# A minibinder at the surface of a DUF3284 protein

The starting design is a 63-residue minibinder with three helices, set against a DUF3284 domain-containing protein from Lactobacillales.

Target sequence: MKVEKKLNTSAENFYDKMMDSVIFDVRKATGKSITRKQLKNLTYVKQFSKNSSAKIVIEELVENRIYQFKTSTSRNEFVVRYEITPIDENKCQVIYNENMKSFGFMQQMNDMLLGIMLGFFRKRQFGKMLENMASAN

Starting design: MTEPEKALALARSIAILLIFAFDHAPPLSDKVLRKAINAVETLDSPEEVFEAVFDVFDESLNQ

In silico complex, binder last:
Amino acid sequence: MKVEKKLNTSAENFYDKMMDSVIFDVRKATGKSITRKQLKNLTYVKQFSKNSSAKIVIEELVENRIYQFKTSTSRNEFVVRYEITPIDENKCQVIYNENMKSFGFMQQMNDMLLGIMLGFFRKRQFGKMLENMASAN
Amino acid sequence: MTEPEKALALARSIAILLIFAFDHAPPLSDKVLRKAINAVETLDSPEEVFEAVFDVFDESLNQ
């Protein structure tokens, strides 16, 4: 799925807020306070119960332009990529890309379920998520 | 596992990944996160799981 949105915030501000959120997520999940330089290729686990956990890998960071991460379980992985393009000093465009794949014999079932269930609701939710990130000061 | 059990296990796995992706940047509130996880762990069909998770997300975005 690919969604793009023009936001009333600079590329720098959007990227900064996103990185702050990522650092907060790492601290919440691991108890460790880390810097932005420590984010590249970082792997950590988010766990809420014995049965609800996922691994996160921070795959690519290009300052003010690109953030890509992967979250996975034993059955699936979900790759998210943000691409940020400045429009002017106060506006940017964000392209959101996501790919889900299932491991092994469940791959074809996953692709069908994801395409039907997420496409309708995901674009609206993504737009609101990005607006919320852009407006938070 | 039967085919319905496999479908439910897959739907729960997908829903968990969606919840954690939404909780990653920016994080969900603890209330929203717990409600979403509880729906994944307690509901008995793929349709119920996805519908409840998306309802929780919509609720969080409108608050």
């Amino acid at each position: 799925m690919k969604v793009e949105k023009k936001l009333n915030t600079s590329a720098e501000n959007f990227y900064d807020k996103m990185m702050d959120s990522v650092i907060f997520d790492v601290r919440k999940a691991t108890g460790k306070s880390i810097t932005r330089k420590q984010l590249k290729n970082l792997t950590y686990v988010k766990q809420f119960s014995k049965n609800s956990s996922a691994k996160i890998v921070i795959e690519e960071l290009v300052e003010n332009r690109i953030y890509q991460f992967k979250t996975s379980t034993s059955r699936n992985e979900f790759v998210v990529r943000y691409e940020i393009t400045p429009i002017d000093e106060n506006k940017c465009q964000v392209i959101y890309n996501e790919n889900m794949k299932s491991f092994g014999f469940m791959q074809q079932m996953n692709d069908m379920l994801l395409g039907i269930m997420l496409g309708f609701f995901r674009k609206r939710q993504f737009g609101k998520m990005l607006e919320n990130m852009a407006s938070a000061n | 596992m039967t085919e319905p059990e496999k479908a439910l296990a897959l739907a729960r796995s997908i829903a968990i990944l969606l919840i954690f992706a939404f909780d990653h940047a920016p994080p969900l509130s603890d209330k929203v996160l717990r409600k979403a996880i509880n729906a994944v762990e307690t509901l008995d069909s793929p349709e119920e799981v996805f519908e409840a998770v998306f309802d929780v997300f919509d609720e969080s975005l409108n608050q």

Binder helix 1 lies along the target's strands, helix 2 rests beside target F48, and helix 3 meets the helical stretch around target M117 and Q125. All structures, and all verdicts on whether a mutation helps, harms or preserves binding, come from computation rather than measurement. Each step modifies the best design so far and is compared with it.

## The helices and the loop after helix 1

What happens with N62R, which replaces a helix 3 asparagine hydrogen-bonded to target K128?

The mutation is predicted to be neutral and is not kept. R62 finds no lasting partner, so the original bond probably contributes little.

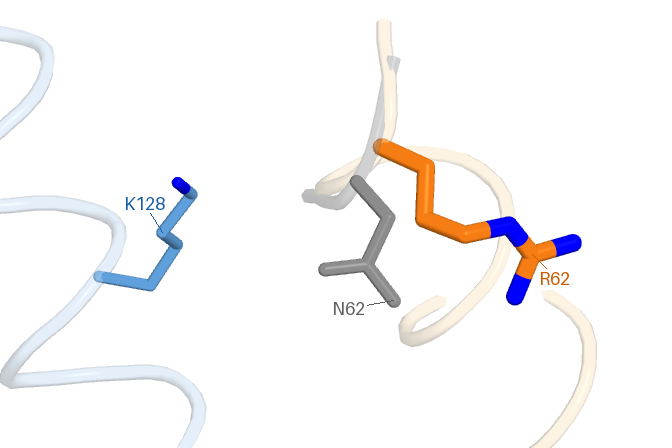
N62R near target K128, with the old side chain in gray, the new one in orange and target residues in blue. The close-ups each come from a single predicted structure, whose polar contacts are dashed; the description keeps to bonds found in a majority of the models.

Binder L18 packs against target F78 and L118. Binder D23 pairs with target K28 and K46 near the like-charged D25, while binder D58 bonds to target R124 and Q125. How do L18V, D23V and D58L fare together?

They are predicted to be deleterious and are dropped. The binder cannot be placed reliably. Lost salt bridges or reduced packing could be responsible, but no single mutation can be blamed.

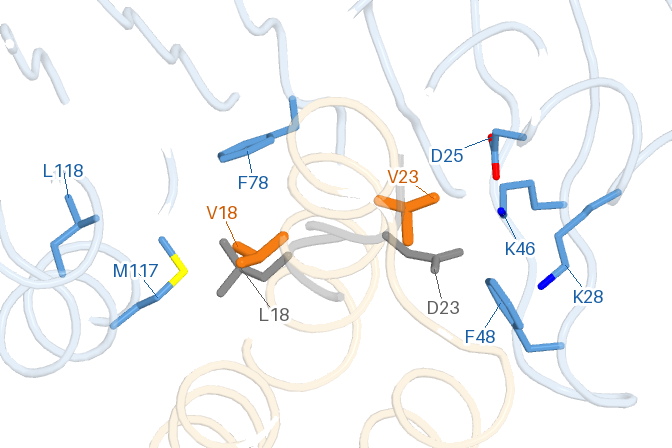
D23V and L18V, with target K28, K46, F78 and L118.

Binder I16 touches target S52, binder L33 touches target F48, and binder I37 touches both. What follows from I16M, L33R and I37T?

The predicted effect is neutral, so the starting design stays. M16 and R33 lie against target F48, which T37 only grazes. Other binder residues gain contact with that ring, perhaps offsetting contacts lost at target T73.

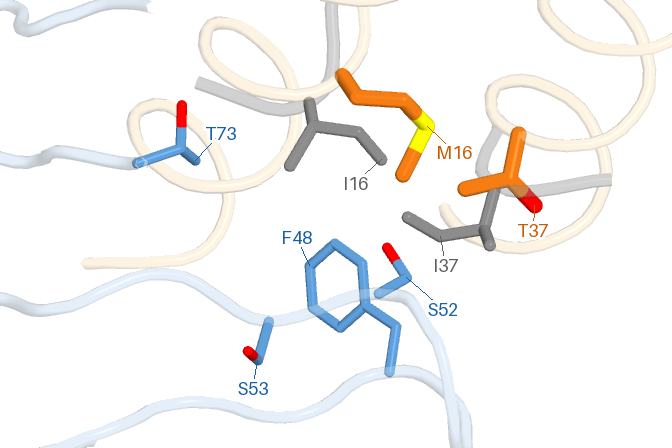
I16M and I37T beside target F48, S52 and T73.

In the binder's loop, P26 rests on target M129 and M133. What does P26N do?

It is predicted to be strongly beneficial and is carried forward. N26 stays against target M133 and hydrogen-bonds to N132. The backbone of binder A25 gains a bond to target S21, although binder D30 loses its salt bridge to target K28. Removing proline's constraint may let the loop settle more favorably.

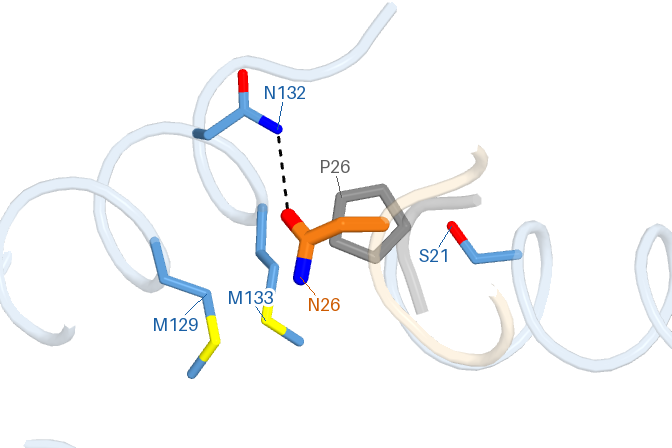
P26N among target S21, M129, N132 and M133.

## Helix 1 and its flanking helices

Binder S13 hydrogen-bonds to target T73 and N76 and touches R75. Binder L17 spans the strands around target T71 and F78, and binder D58 now just brushes target Q125. What comes of S13Y, L17M and D58H?

This set is predicted to be strongly deleterious and is discarded. No dependable bound arrangement emerges. Tyrosine may be too bulky for the serine's site, though this step cannot separate the mutations.

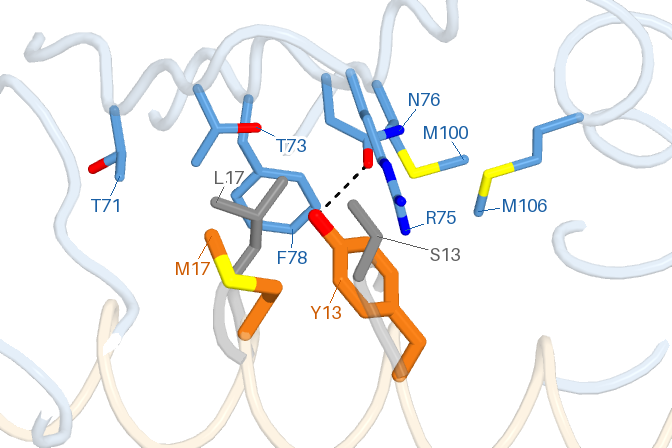
L17M and S13Y, with target T71, T73, N76 and F78.

By now F57, on binder helix 3, has no persistent target contact. Does F57L matter?

The prediction is neutral, and F57 stays. Leucine likewise leaves the target alone. The bond from binder N26 to target N132 disappears, suggesting that it is not the main advantage of P26N.

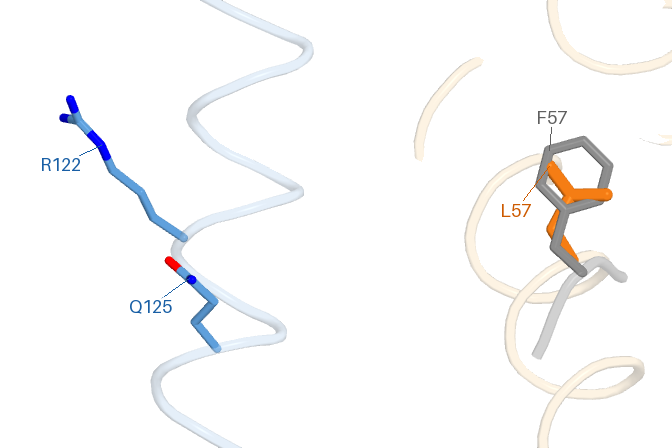
F57L near target R122 and Q125.

L18, on binder helix 1, leans on target F78. How does L18R fare?

Arginine is predicted to be beneficial and joins the best design so far. It forms a salt bridge with target E98 and packs against M117. Its long chain probably preserves nonpolar contact while bringing a positive charge to the acid. Binder N26 again loses its bond to target N132.

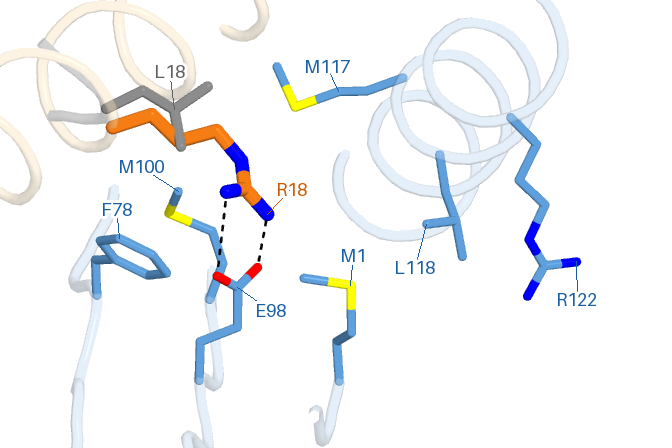
L18R with target F78, E98 and M117.

Binder S13 still bonds to target T73 and N76 and touches R75. What is the effect of S13T alone?

It is predicted to be strongly deleterious, and serine stays. Without a trustworthy model of the complex, new contacts cannot be assigned. Threonine keeps the hydroxyl but adds a branching methyl group, which probably crowds a tight site.

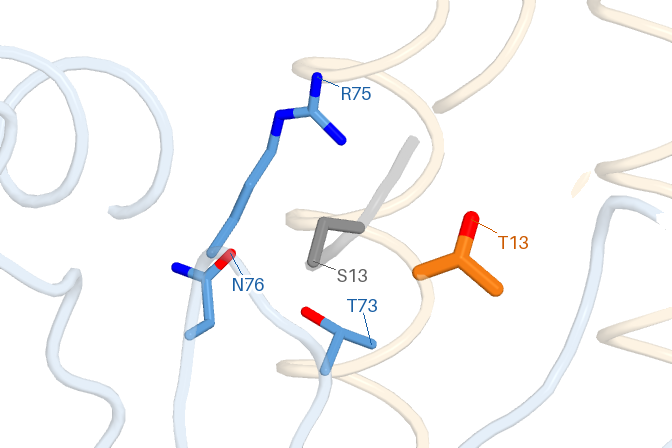
S13T overlaid on the earlier design's pose, with target T73, R75 and N76.

On binder helix 2, R34 lies against target F48. What does R34K change?

The swap is predicted to be neutral and is set aside. Lysine touches the same ring, so either long side chain seems adequate.

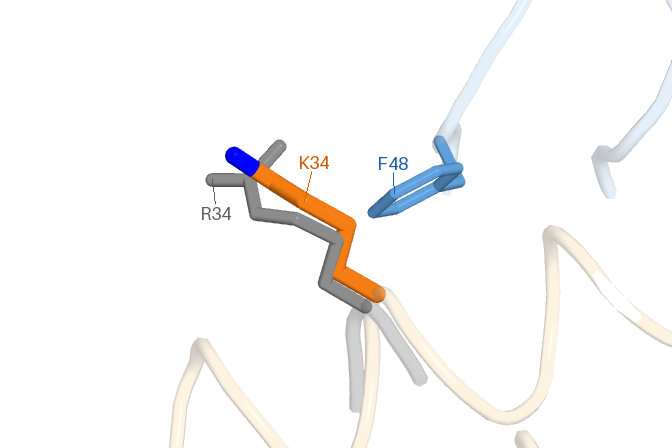
R34K beside target F48.

D55, on binder helix 3, has no stable target partner. What about D55W?

A neutral result is predicted, and D55 remains. Tryptophan also makes no lasting contact, which may be why its large surface adds nothing.

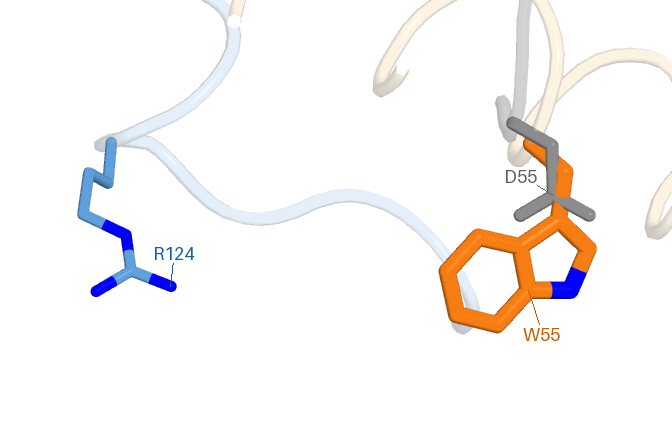
D55W near target R124.

Binder L17 covers target T71, S72, T73, N76, E77, F78 and M100. What happens with L17A?

This is predicted to be neutral and is not adopted. A17 retains only target F78, while binder L10 shifts toward target R75 and S102, and binder I14 reaches target N76. These adjustments may compensate for the missing bulk.

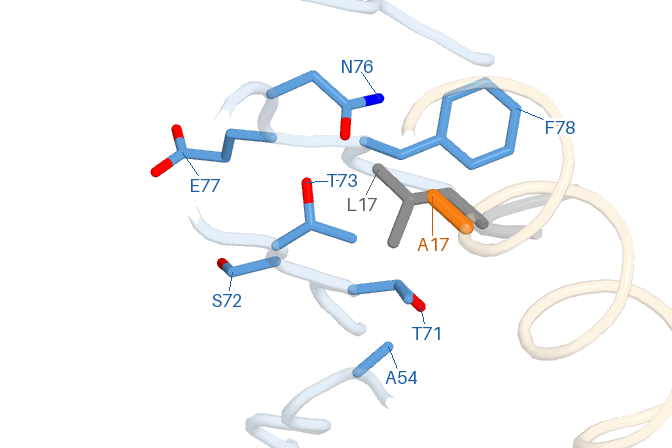
L17A facing target T71, T73, N76 and F78.

Binder D55 is still free of the target. How does D55Q fare?

Glutamine is predicted to be neutral and is left out. It does not engage the target either, suggesting that charge here matters little in this design.

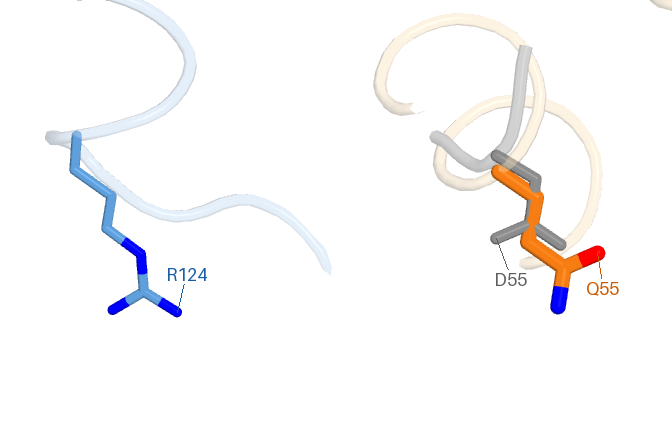
D55Q near target R124.

E51, on binder helix 3, touches target F120. What does E51D do?

Its predicted effect is neutral, so E51 stays. The shorter acid still reaches target F120, and binder F54 gains a backbone hydrogen bond with target Q125. The exact length seems unimportant.

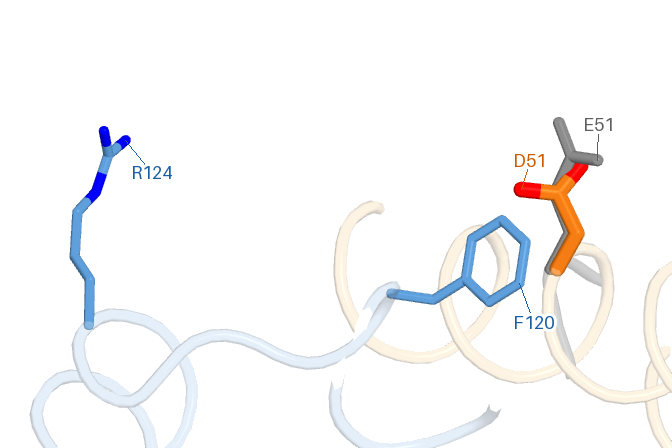
E51D with target F120 and R124.

## Along the face of helix 1

Binder F20 packs against target K46, F48, S52, S53 and A54. What follows from F20A?

The mutation is predicted to be beneficial and is kept. A20 still touches target K46 and F48, while binder I16 gains target F48 and S52, and binder D23 packs against target K46. Removing the ring may let the helix sit closer to the strands.

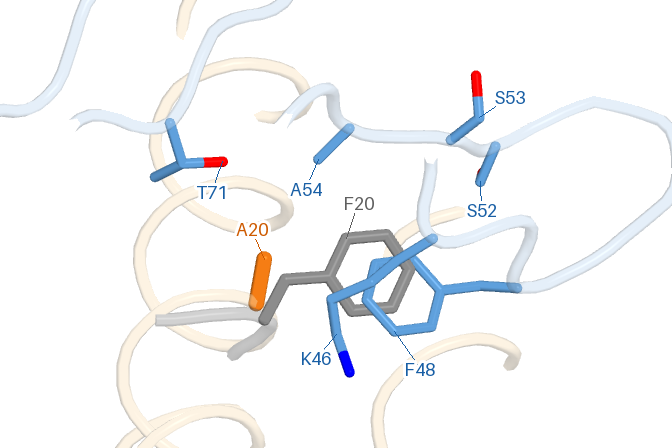
F20A beside target K46, F48, S52 and A54.

Near the start of the helix, binder A7 contacts target M109. Does A7V make a difference?

Valine is predicted to be neutral and is not retained. It only skims target N110, so its extra carbons apparently find no pocket to fill.

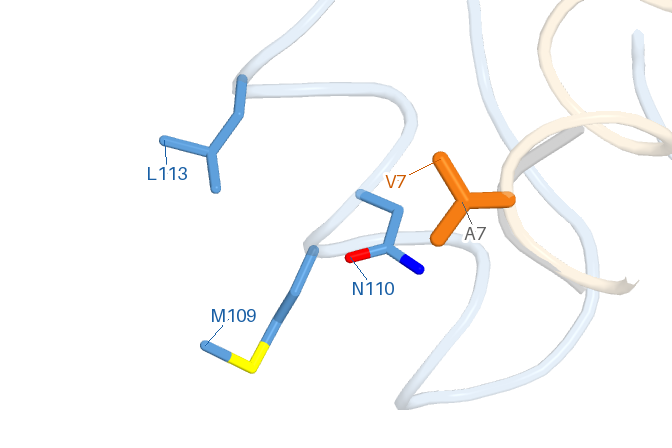
A7V near target M109, N110 and L113.

Binder L17 still spans the strands around target T71 and F78, binder V32 has no regular target contact, and binder F50 touches target L113, I116, M117 and F120. How do L17T, V32N and F50L fare?

Together they are predicted to be beneficial, and all are carried forward. T17 hydrogen-bonds to target N76, makes a backbone bond with T71 and packs against T71 and S72. N32 remains unengaged, and L50 keeps target I116 and M117. Threonine plausibly suits these polar strand residues, but its share of the gain is not isolated.

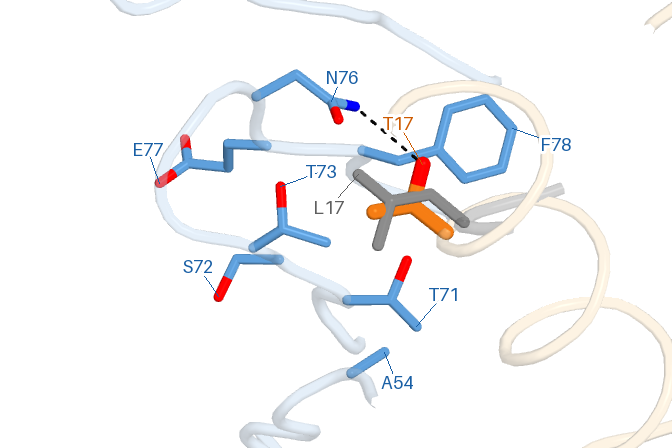
L17T with target T71, S72, N76 and F78.

Binder S13 retains its bonds to target T73 and N76 and its contact with R75. What does S13A do?

Alanine is predicted to be neutral, so serine stays. A13 nestles against target T73 and R75 without those bonds. Read alongside S13T, this suggests that small size matters more than the hydroxyl.

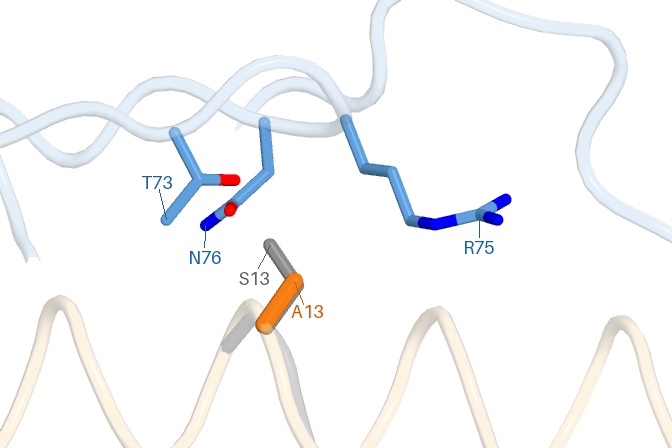
S13A with target T73, R75 and N76.

## The interface as a whole

The best design overall carries L17T, L18R, F20A, P26N, V32N and F50L, a combination predicted to be strongly beneficial relative to the start.

Its sequence: MTEPEKALALARSIAITRIAAFDHANPLSDKNLRKAINAVETLDSPEEVLEAVFDVFDESLNQ

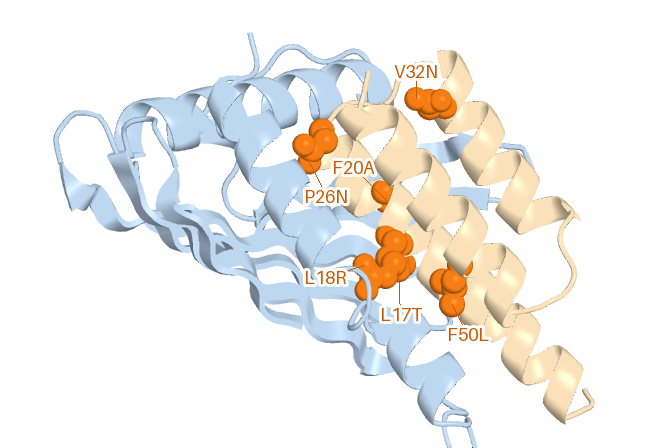
The final complex, with the target in pale blue, the binder in pale orange and side chains that differ from the start as orange spheres.

The predictions favor a binder whose helix 1 fits closely against the target's strands: serine or alanine at 13, alanine over phenylalanine at 20, and arginine at 18 to reach target E98. Position 17 needs little bulk, and threonine there is favored in company with N32 and L50. In the loop, asparagine is strongly preferred to proline at 26.

The modelled interface also rests on contacts never tested individually. Binder D23 pairs with target K28 and K46, binder H24 bonds to target D25, Y44 and Y67, and the binder's nonpolar L50, F54 and L61 cover the helical stretch from target I116 to N132.

The predictions argue against branching, and probably bulk, at binder position 13, and against combining L18V, D23V and D58L. They show no clear preference among the side chains tried at binder positions 7, 34, 51, 55, 57 and 62.